# Nanobody design against a bacterial DUF1801 protein

The target was a bacterial DUF1801 domain-containing protein, possibly a single domain of it. The site spanned several strands and their neighbouring loops.

Target sequence: MKAVAVSVDAYITGFPPATQAVLKQLRSVINTTARQAEEKISYGMPAFILHGKNLLYYAGYKNHVALYAIPNVKEFQKDYSKYKTSGKGTIQFPLDKPLPVTLIKRIVKYRIQQLTPKP

Starting nanobody: QVQLVESGGGSVQAGGSLRLSCAASGQTSSIYWMGWFRQAPGKEREGVAALKTRDGTTYYADSVKGRFTVSLDNAKNTVYLQMNSLKPEDTALYYCAAGGDEDGHGGLEEFYDYWGQGTQVTVSA

Structure prediction before any mutation:
């Protein structure tokens, strides 16, 4: 229980099968949307890194998965209201409902823009 | 209400060591995360190290892994940051932070409810 996962694959394997499936889907959506980003474990959870900065993090829980470092902007306000949020840049997706793949892609694209250096 | 007071900052030559302390007072039983952040001139504040108070698990930014050690003395409600093999790029204002969200993220500032005033660390070439 106190062991820190050394890879994203090891992290996901530590969950029940239903949670693993949702984590793998979330991972795949982010990975295919942010192809230049690399994966690692950061502060005990999976992270995507772009331009040397943390793009997004995700984690599994008993009844949901969470996405961290989401943009806090008006564009997403109505979309976020459909889900539990922390008010601190976290959104929760219940395991018993389909992941909102289109929303997640929009979040990832917005975060990519925020992290892209300007000349 | 929690109050955090840092100490131990100063100037040191590259390769040297410093130990930062952060004494916590107030309602400390509600704290699940203790962390250290730093802000170098012209840069955004970044996470350096964090500790879960519940089980003592520690986490580090890649840039300090193997050189910095975070620890907690529960009897004194004091978290420490031992900084070894210091480099000029470690020069920054170092902040102690504490958070009460058990499911929070130790590397993200948003999950820390209480902050110290910061202590300056300067590393000369």

Numbering is sequential along each chain, not an antibody scheme. All structures and binding effects were computed rather than measured, and may be mistaken.

Initially, the nanobody's CDR3 lay against target Tyr43, Met45, Tyr57, Tyr61, Tyr68, Lys88 and Thr90. CDR2 touched target Tyr43 and Gly44, and framework Asp62 paired with target Lys40. Each variant was built on and compared with the reference, the best design up to that point.

## 1. p.Leu108Ile

With p.Leu108Ile, the predicted grip on the target loosened. In CDR3, Leu108 had rested against target Tyr57, whereas the variant could not be placed reliably. Isoleucine branches closer to the backbone, which may have fitted poorly here.

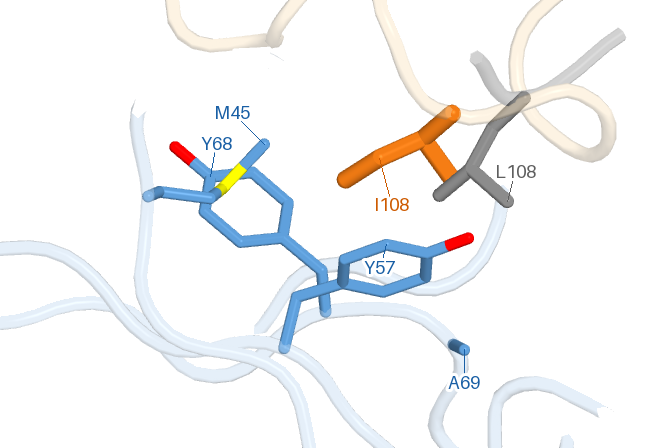
Binder p.Leu108Ile near target Tyr57, Tyr68 and Ala69, with the old side chain gray, the new one orange and target residues blue. Only one of the repeated predictions is pictured each time, with dashes for its possible hydrogen bonds; the text follows the consensus of the predictions, so the two can differ.

## 2. p.Gly107Tyr

The p.Gly107Tyr binder was a weaker predicted hit than the reference. Gly107 in CDR3 had only grazed target Tyr43, and tyrosine left the binding position uncertain. A rigid ring may have been too bulky there.

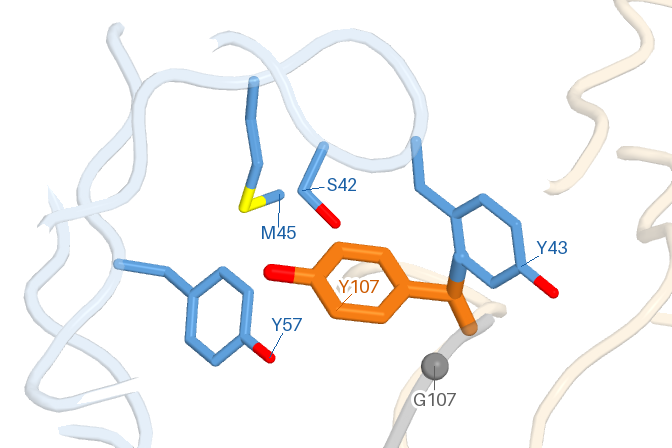
Binder p.Gly107Tyr near target Ser42, Tyr43 and Tyr57.

## 3. p.His105Met + p.Phe111Thr

Predicted binding after p.His105Met + p.Phe111Thr, both in CDR3, was better, and this variant became the reference. Met105 kept histidine's contacts with target Tyr43, Met45, Tyr57 and Tyr68. Thr111 gave up phenylalanine's packing on target Tyr68, Lys88 and Thr90, while binder Glu110 gained contact with target Gly89. Flexible, nonpolar methionine plausibly suited the aromatic patch, but neither mutation was tested alone.

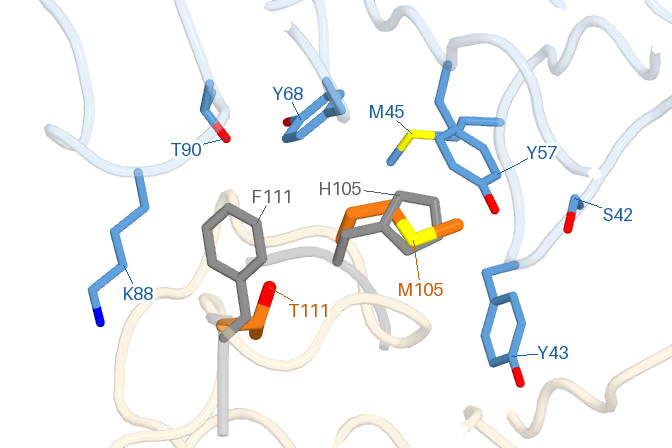
Binder p.His105Met + p.Phe111Thr among target Tyr43, Met45, Tyr57, Tyr68 and Lys88.

## 4. p.Glu110Gln

For p.Glu110Gln, the prediction was reduced binding. Binder Glu110 had packed against target Lys88 and Gly89 and hydrogen-bonded to Thr90 and the Gly89 backbone. Glutamine kept only the Lys88 contact, suggesting that this loop preferred a carboxylate to a neutral amide.

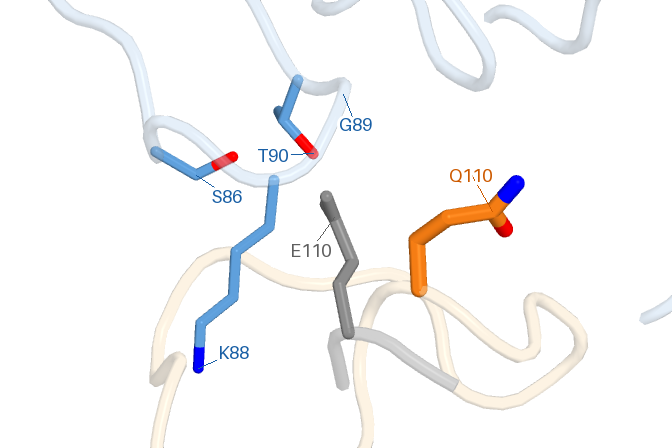
Binder p.Glu110Gln beside target Lys88, Gly89 and Thr90.

## 5. p.Asp103Leu

The CDR3 mutation p.Asp103Leu was expected to weaken the complex. Asp103 had made a backbone hydrogen bond to target Tyr68. In a shifted pose, Leu103 instead met target Lys84, Thr85, Ser86 and Thr90, and binder Asp101 touched target Lys88. The binder's Ala50, Tyr59 and Asp62 lost their respective contacts with target Tyr43, Gly44 and Lys40, which probably outweighed the gains.

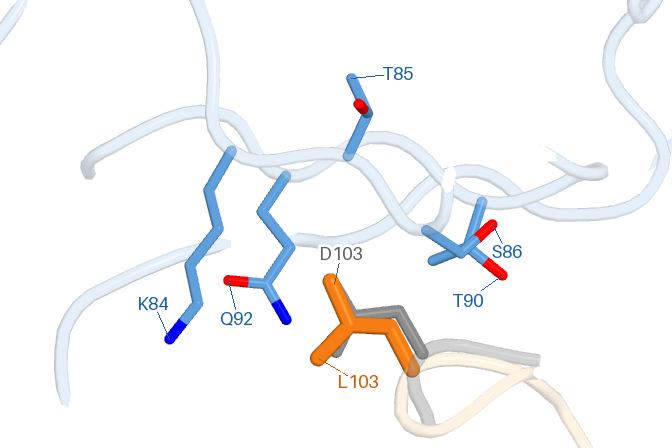
Binder p.Asp103Leu near target Lys84, Thr85, Ser86 and Thr90, with the old binder laid onto the new pose.

## 6. p.Asp103Glu

Against the reference, p.Asp103Glu won by a wide margin on predicted binding and was carried forward. Glu103 kept the backbone hydrogen bond to target Tyr68, added another to Tyr61, packed against that residue and hydrogen-bonded to His64. The extra methylene apparently brought the same charge within reach of a polar partner.

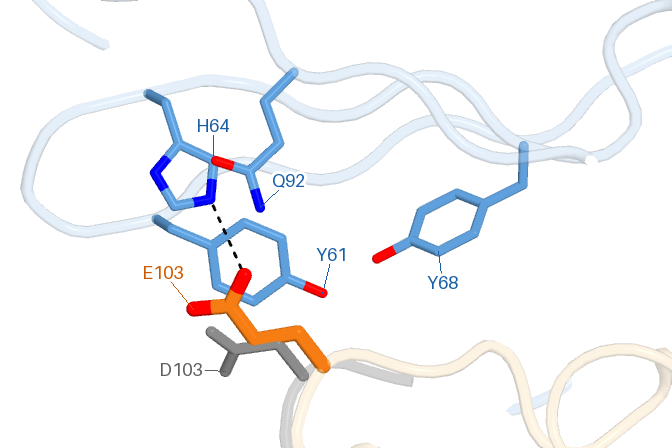
Binder p.Asp103Glu with target Tyr61, His64 and Tyr68.

## 7. p.Gly104Gln + p.Gly107Glu + p.Leu108Met

With p.Gly104Gln + p.Gly107Glu + p.Leu108Met in CDR3, the modelled grip tightened, and all three entered the reference. Where glycine had merely brushed target Tyr43, Glu107 packed against Tyr43 and Tyr57 and hydrogen-bonded to Ser42, Asn54 and Tyr57. Met108 added target Tyr68 to leucine's contacts with Tyr57 and Ala69. Gln104, like the glycine before it, made only glancing contact.

In the framework, Glu44 gained a salt bridge to target Lys53, and Ala49 a backbone hydrogen bond to target Tyr43. The network around binder Glu107 offered a plausible explanation, although no mutation was isolated.

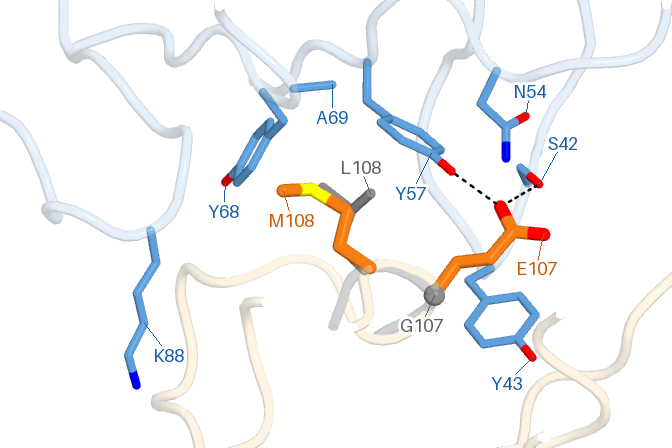
Binder p.Gly107Glu + p.Leu108Met among target Ser42, Tyr43, Asn54, Tyr57, Tyr68 and Ala69.

## 8. p.Asp55Glu + p.Glu107Leu

The p.Asp55Glu + p.Glu107Leu binder was a far weaker predicted hit, with no dependable pose. Asp55 in CDR2 had made no lasting target contact. Leu107 could not reproduce glutamate's side-chain hydrogen bonds to target Ser42, Asn54 and Tyr57, making it the likelier cause.

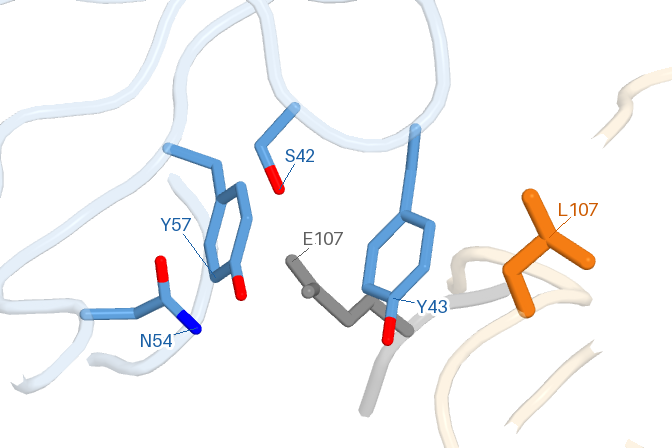
Binder p.Glu107Leu near target Ser42, Asn54 and Tyr57.

## 9. p.Glu103Phe

Computed binding after p.Glu103Phe was much worse, and the binder's placement became unclear. Phenylalanine could not replace glutamate's hydrogen bond to target His64, and its bulk may have disturbed the backbone bonds to target Tyr61 and Tyr68.

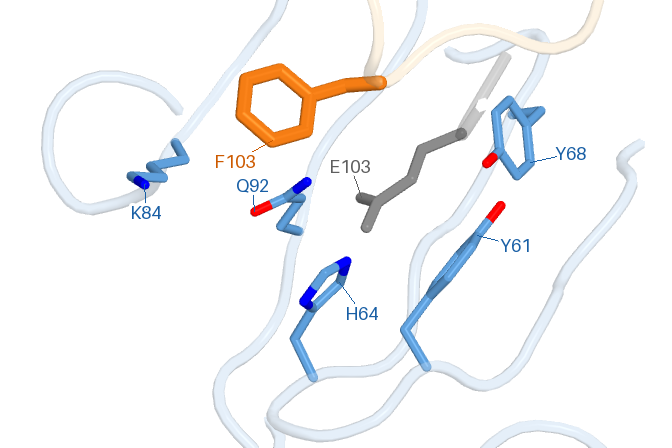
Binder p.Glu103Phe near target Tyr61, His64 and Tyr68.

## 10. p.Tyr59Leu + p.Glu103Thr

For p.Tyr59Leu + p.Glu103Thr, the prediction was sharply reduced binding, without a convincing complex. CDR2 lost the ring that had lain against target Tyr43 and Gly44, while Thr103, though polar, was probably too short to reach target His64. Either change could have been responsible.

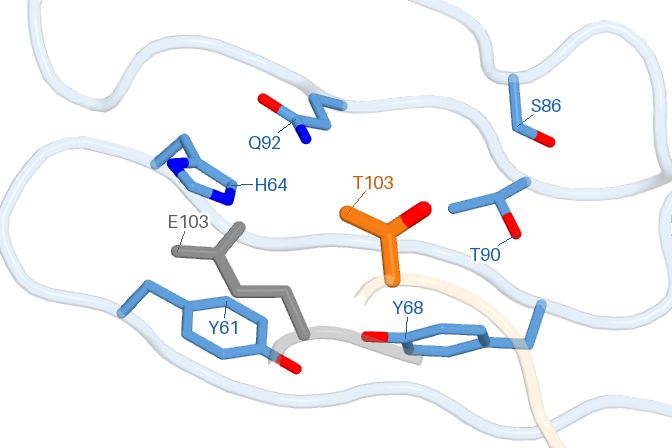
Binder p.Glu103Thr near target Tyr61, His64 and Tyr68.

## 11. p.Glu107Leu + p.Glu110Asn + p.Asp113Asn

Together, p.Glu107Leu + p.Glu110Asn + p.Asp113Asn were expected to weaken the complex greatly, and no reliable arrangement emerged. Three CDR3 carboxylates went at once: Glu107 had bonded to target Ser42, Asn54 and Tyr57, Glu110 had touched target Lys88, and Asp113 had formed a salt bridge with that lysine. Their contributions could not be separated.

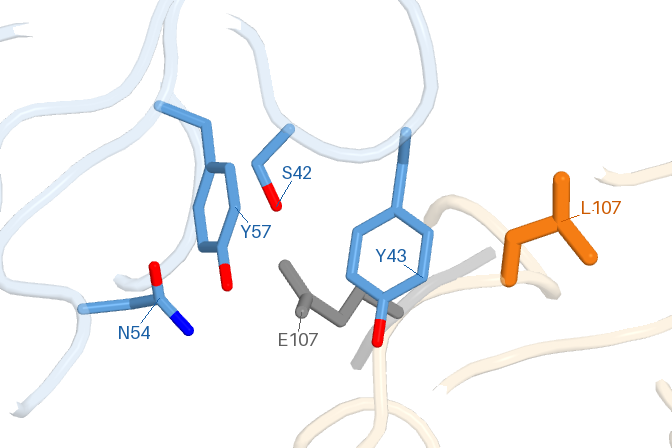
Binder p.Glu107Leu with target Ser42, Tyr43, Asn54 and Tyr57.

## 12. p.Gln104Met + p.Glu110Gln

Against the reference, p.Gln104Met + p.Glu110Gln likely lost heavily on binding, and its pose was unresolved. Binder Gln104 had only skimmed target Tyr68, Ser86 and Lys88, while Glu110 had rested on Lys88. Removing charge beside that lysine may have hurt, as in variant 4, but the contacts did not explain so large a drop.

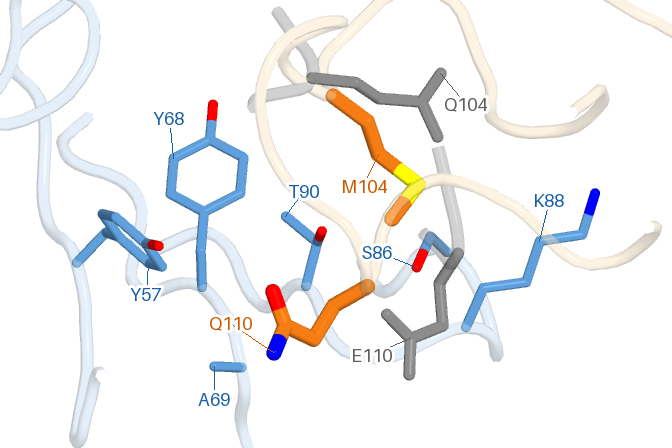
Binder p.Gln104Met + p.Glu110Gln near target Tyr68, Ser86 and Lys88.

## 13. p.Asp113Arg

With p.Asp113Arg, the predicted grip loosened drastically, leaving no trustworthy pose. Binder Asp113 had formed a salt bridge with target Lys88. Arginine reversed the charge, presumably turning attraction into repulsion.

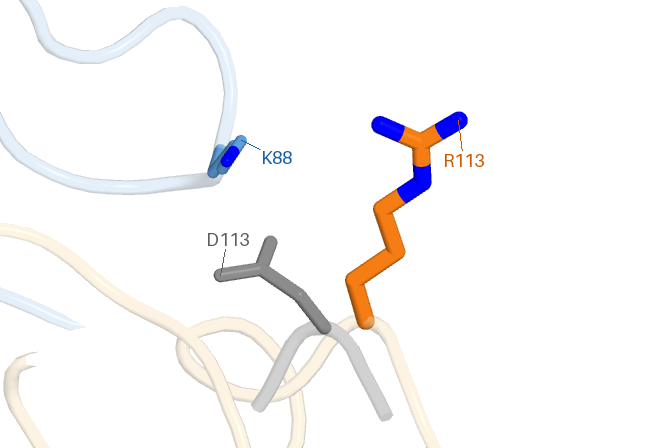
Binder p.Asp113Arg beside target Lys88.

## 14. p.Asp55Leu + p.Gln104Arg + p.Gly106Ile

The p.Asp55Leu + p.Gln104Arg + p.Gly106Ile binder was a much weaker predicted hit and could not be positioned with confidence. None of the replaced residues had made firm contact. Arg104 may have repelled target Lys88, or Ile106 may have strained CDR3 beside target Tyr43, but the cause stayed open.

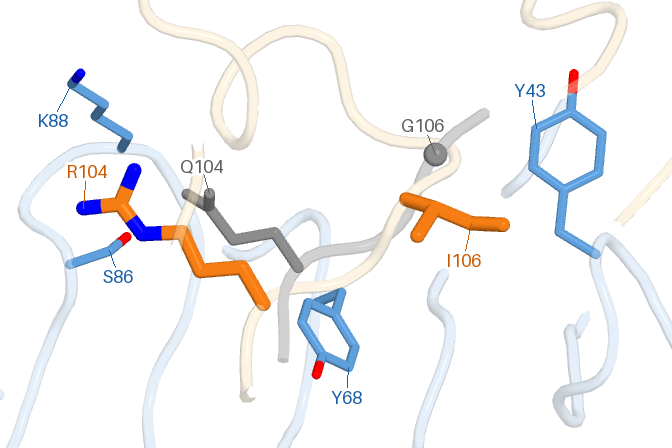
Binder p.Gln104Arg + p.Gly106Ile near target Tyr43 and Lys88.

## 15. p.Thr57Ile + p.Met105Leu + p.Thr111Val

Modelled binding after p.Thr57Ile + p.Met105Leu + p.Thr111Val was far worse. Position 57 in CDR2 had no stable target contact either way. Leu105 kept target Met45, Tyr57 and Tyr68 but lost Ser42 and Tyr43. Val111 gained a backbone hydrogen bond to target Lys88, which threonine had only grazed, while binder Glu110 lost contact with that lysine. Leucine's shorter reach may have contributed.

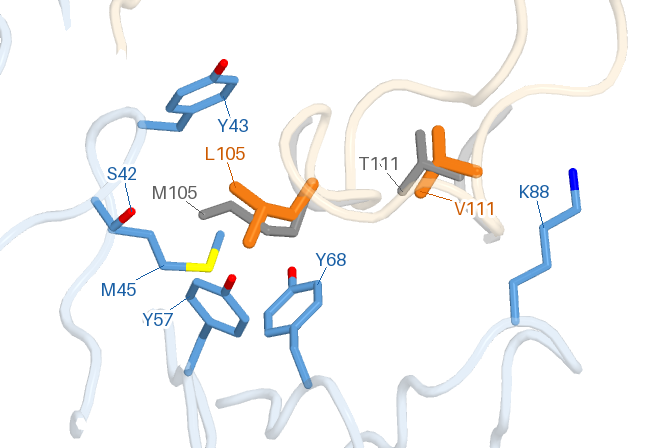
Binder p.Met105Leu + p.Thr111Val with target Ser42, Tyr43, Met45, Tyr57, Tyr68 and Lys88.

## 16. p.Ala50Pro + p.Glu103Phe

For p.Ala50Pro + p.Glu103Phe, the prediction was greatly reduced binding, with the docking left in doubt. Ala50 in CDR2 had touched target Tyr43, and proline could have distorted the backbone there. However, removing Glu103's bond to target His64 with phenylalanine had already given a large predicted loss alone, so proline's effect was unknown.

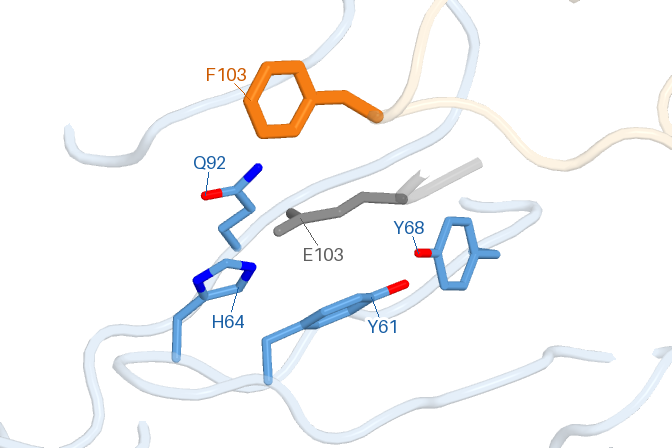
Binder p.Glu103Phe with target Tyr61, His64 and Tyr68.

## 17. p.Gly106Leu

The CDR3 mutation p.Gly106Leu was expected to weaken the complex. Leu106 packed against target Tyr43, which glycine had scarcely reached, and binder Asp101 gained a salt bridge to target Lys88. These gains did not explain the outcome; the loop may have needed glycine's backbone freedom.

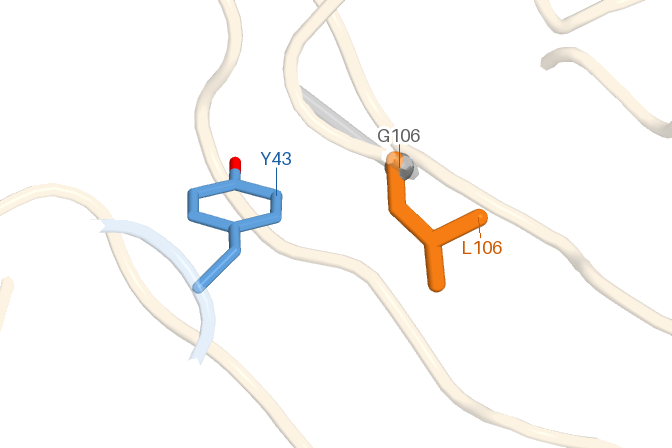
Binder p.Gly106Leu beside target Tyr43.

## The best design

Variant 7 was the best overall, with a confidently modelled interface and far better predicted binding than the start. It carried p.Asp103Glu + p.Gly104Gln + p.His105Met + p.Gly107Glu + p.Leu108Met + p.Phe111Thr, all in CDR3.

Final nanobody: QVQLVESGGGSVQAGGSLRLSCAASGQTSSIYWMGWFRQAPGKEREGVAALKTRDGTTYYADSVKGRFTVSLDNAKNTVYLQMNSLKPEDTALYYCAAGGDEEQMGEMEETYDYWGQGTQVTVSA

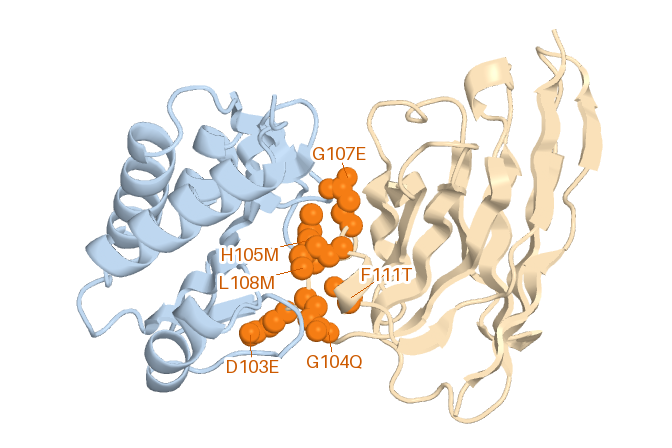
The whole final complex, with the target pale blue, the binder pale orange and side chains that differ from the start as orange spheres.

## What the predictions favored

The predictions favored long, flexible CDR3 side chains, with acids facing polar groups and methionines against aromatic rings. The clearest case was binder Glu103, which reached target His64 and outperformed both aspartate and phenylalanine. Binder Glu107 bonded to target Ser42, Asn54 and Tyr57, while Met105 and Met108 covered the patch around target Tyr43, Met45, Tyr57 and Tyr68. Support for those three came from combined mutations.

Acidic residues were favored at binder positions 110 and 113, beside target Lys88. Outside CDR3, the best model retained binder Ala50 and Tyr59 against target Tyr43, backbone bonds to it from Val48 and Ala49, and salt bridges from binder Glu44 and Asp62 to target Lys53 and Lys40, respectively.

The predictions argued against hydrophobic or aromatic residues at binder positions 103 and 107, isoleucine at 108, a neutral amide at 110, positive charge at 113 and bulk in place of Gly106.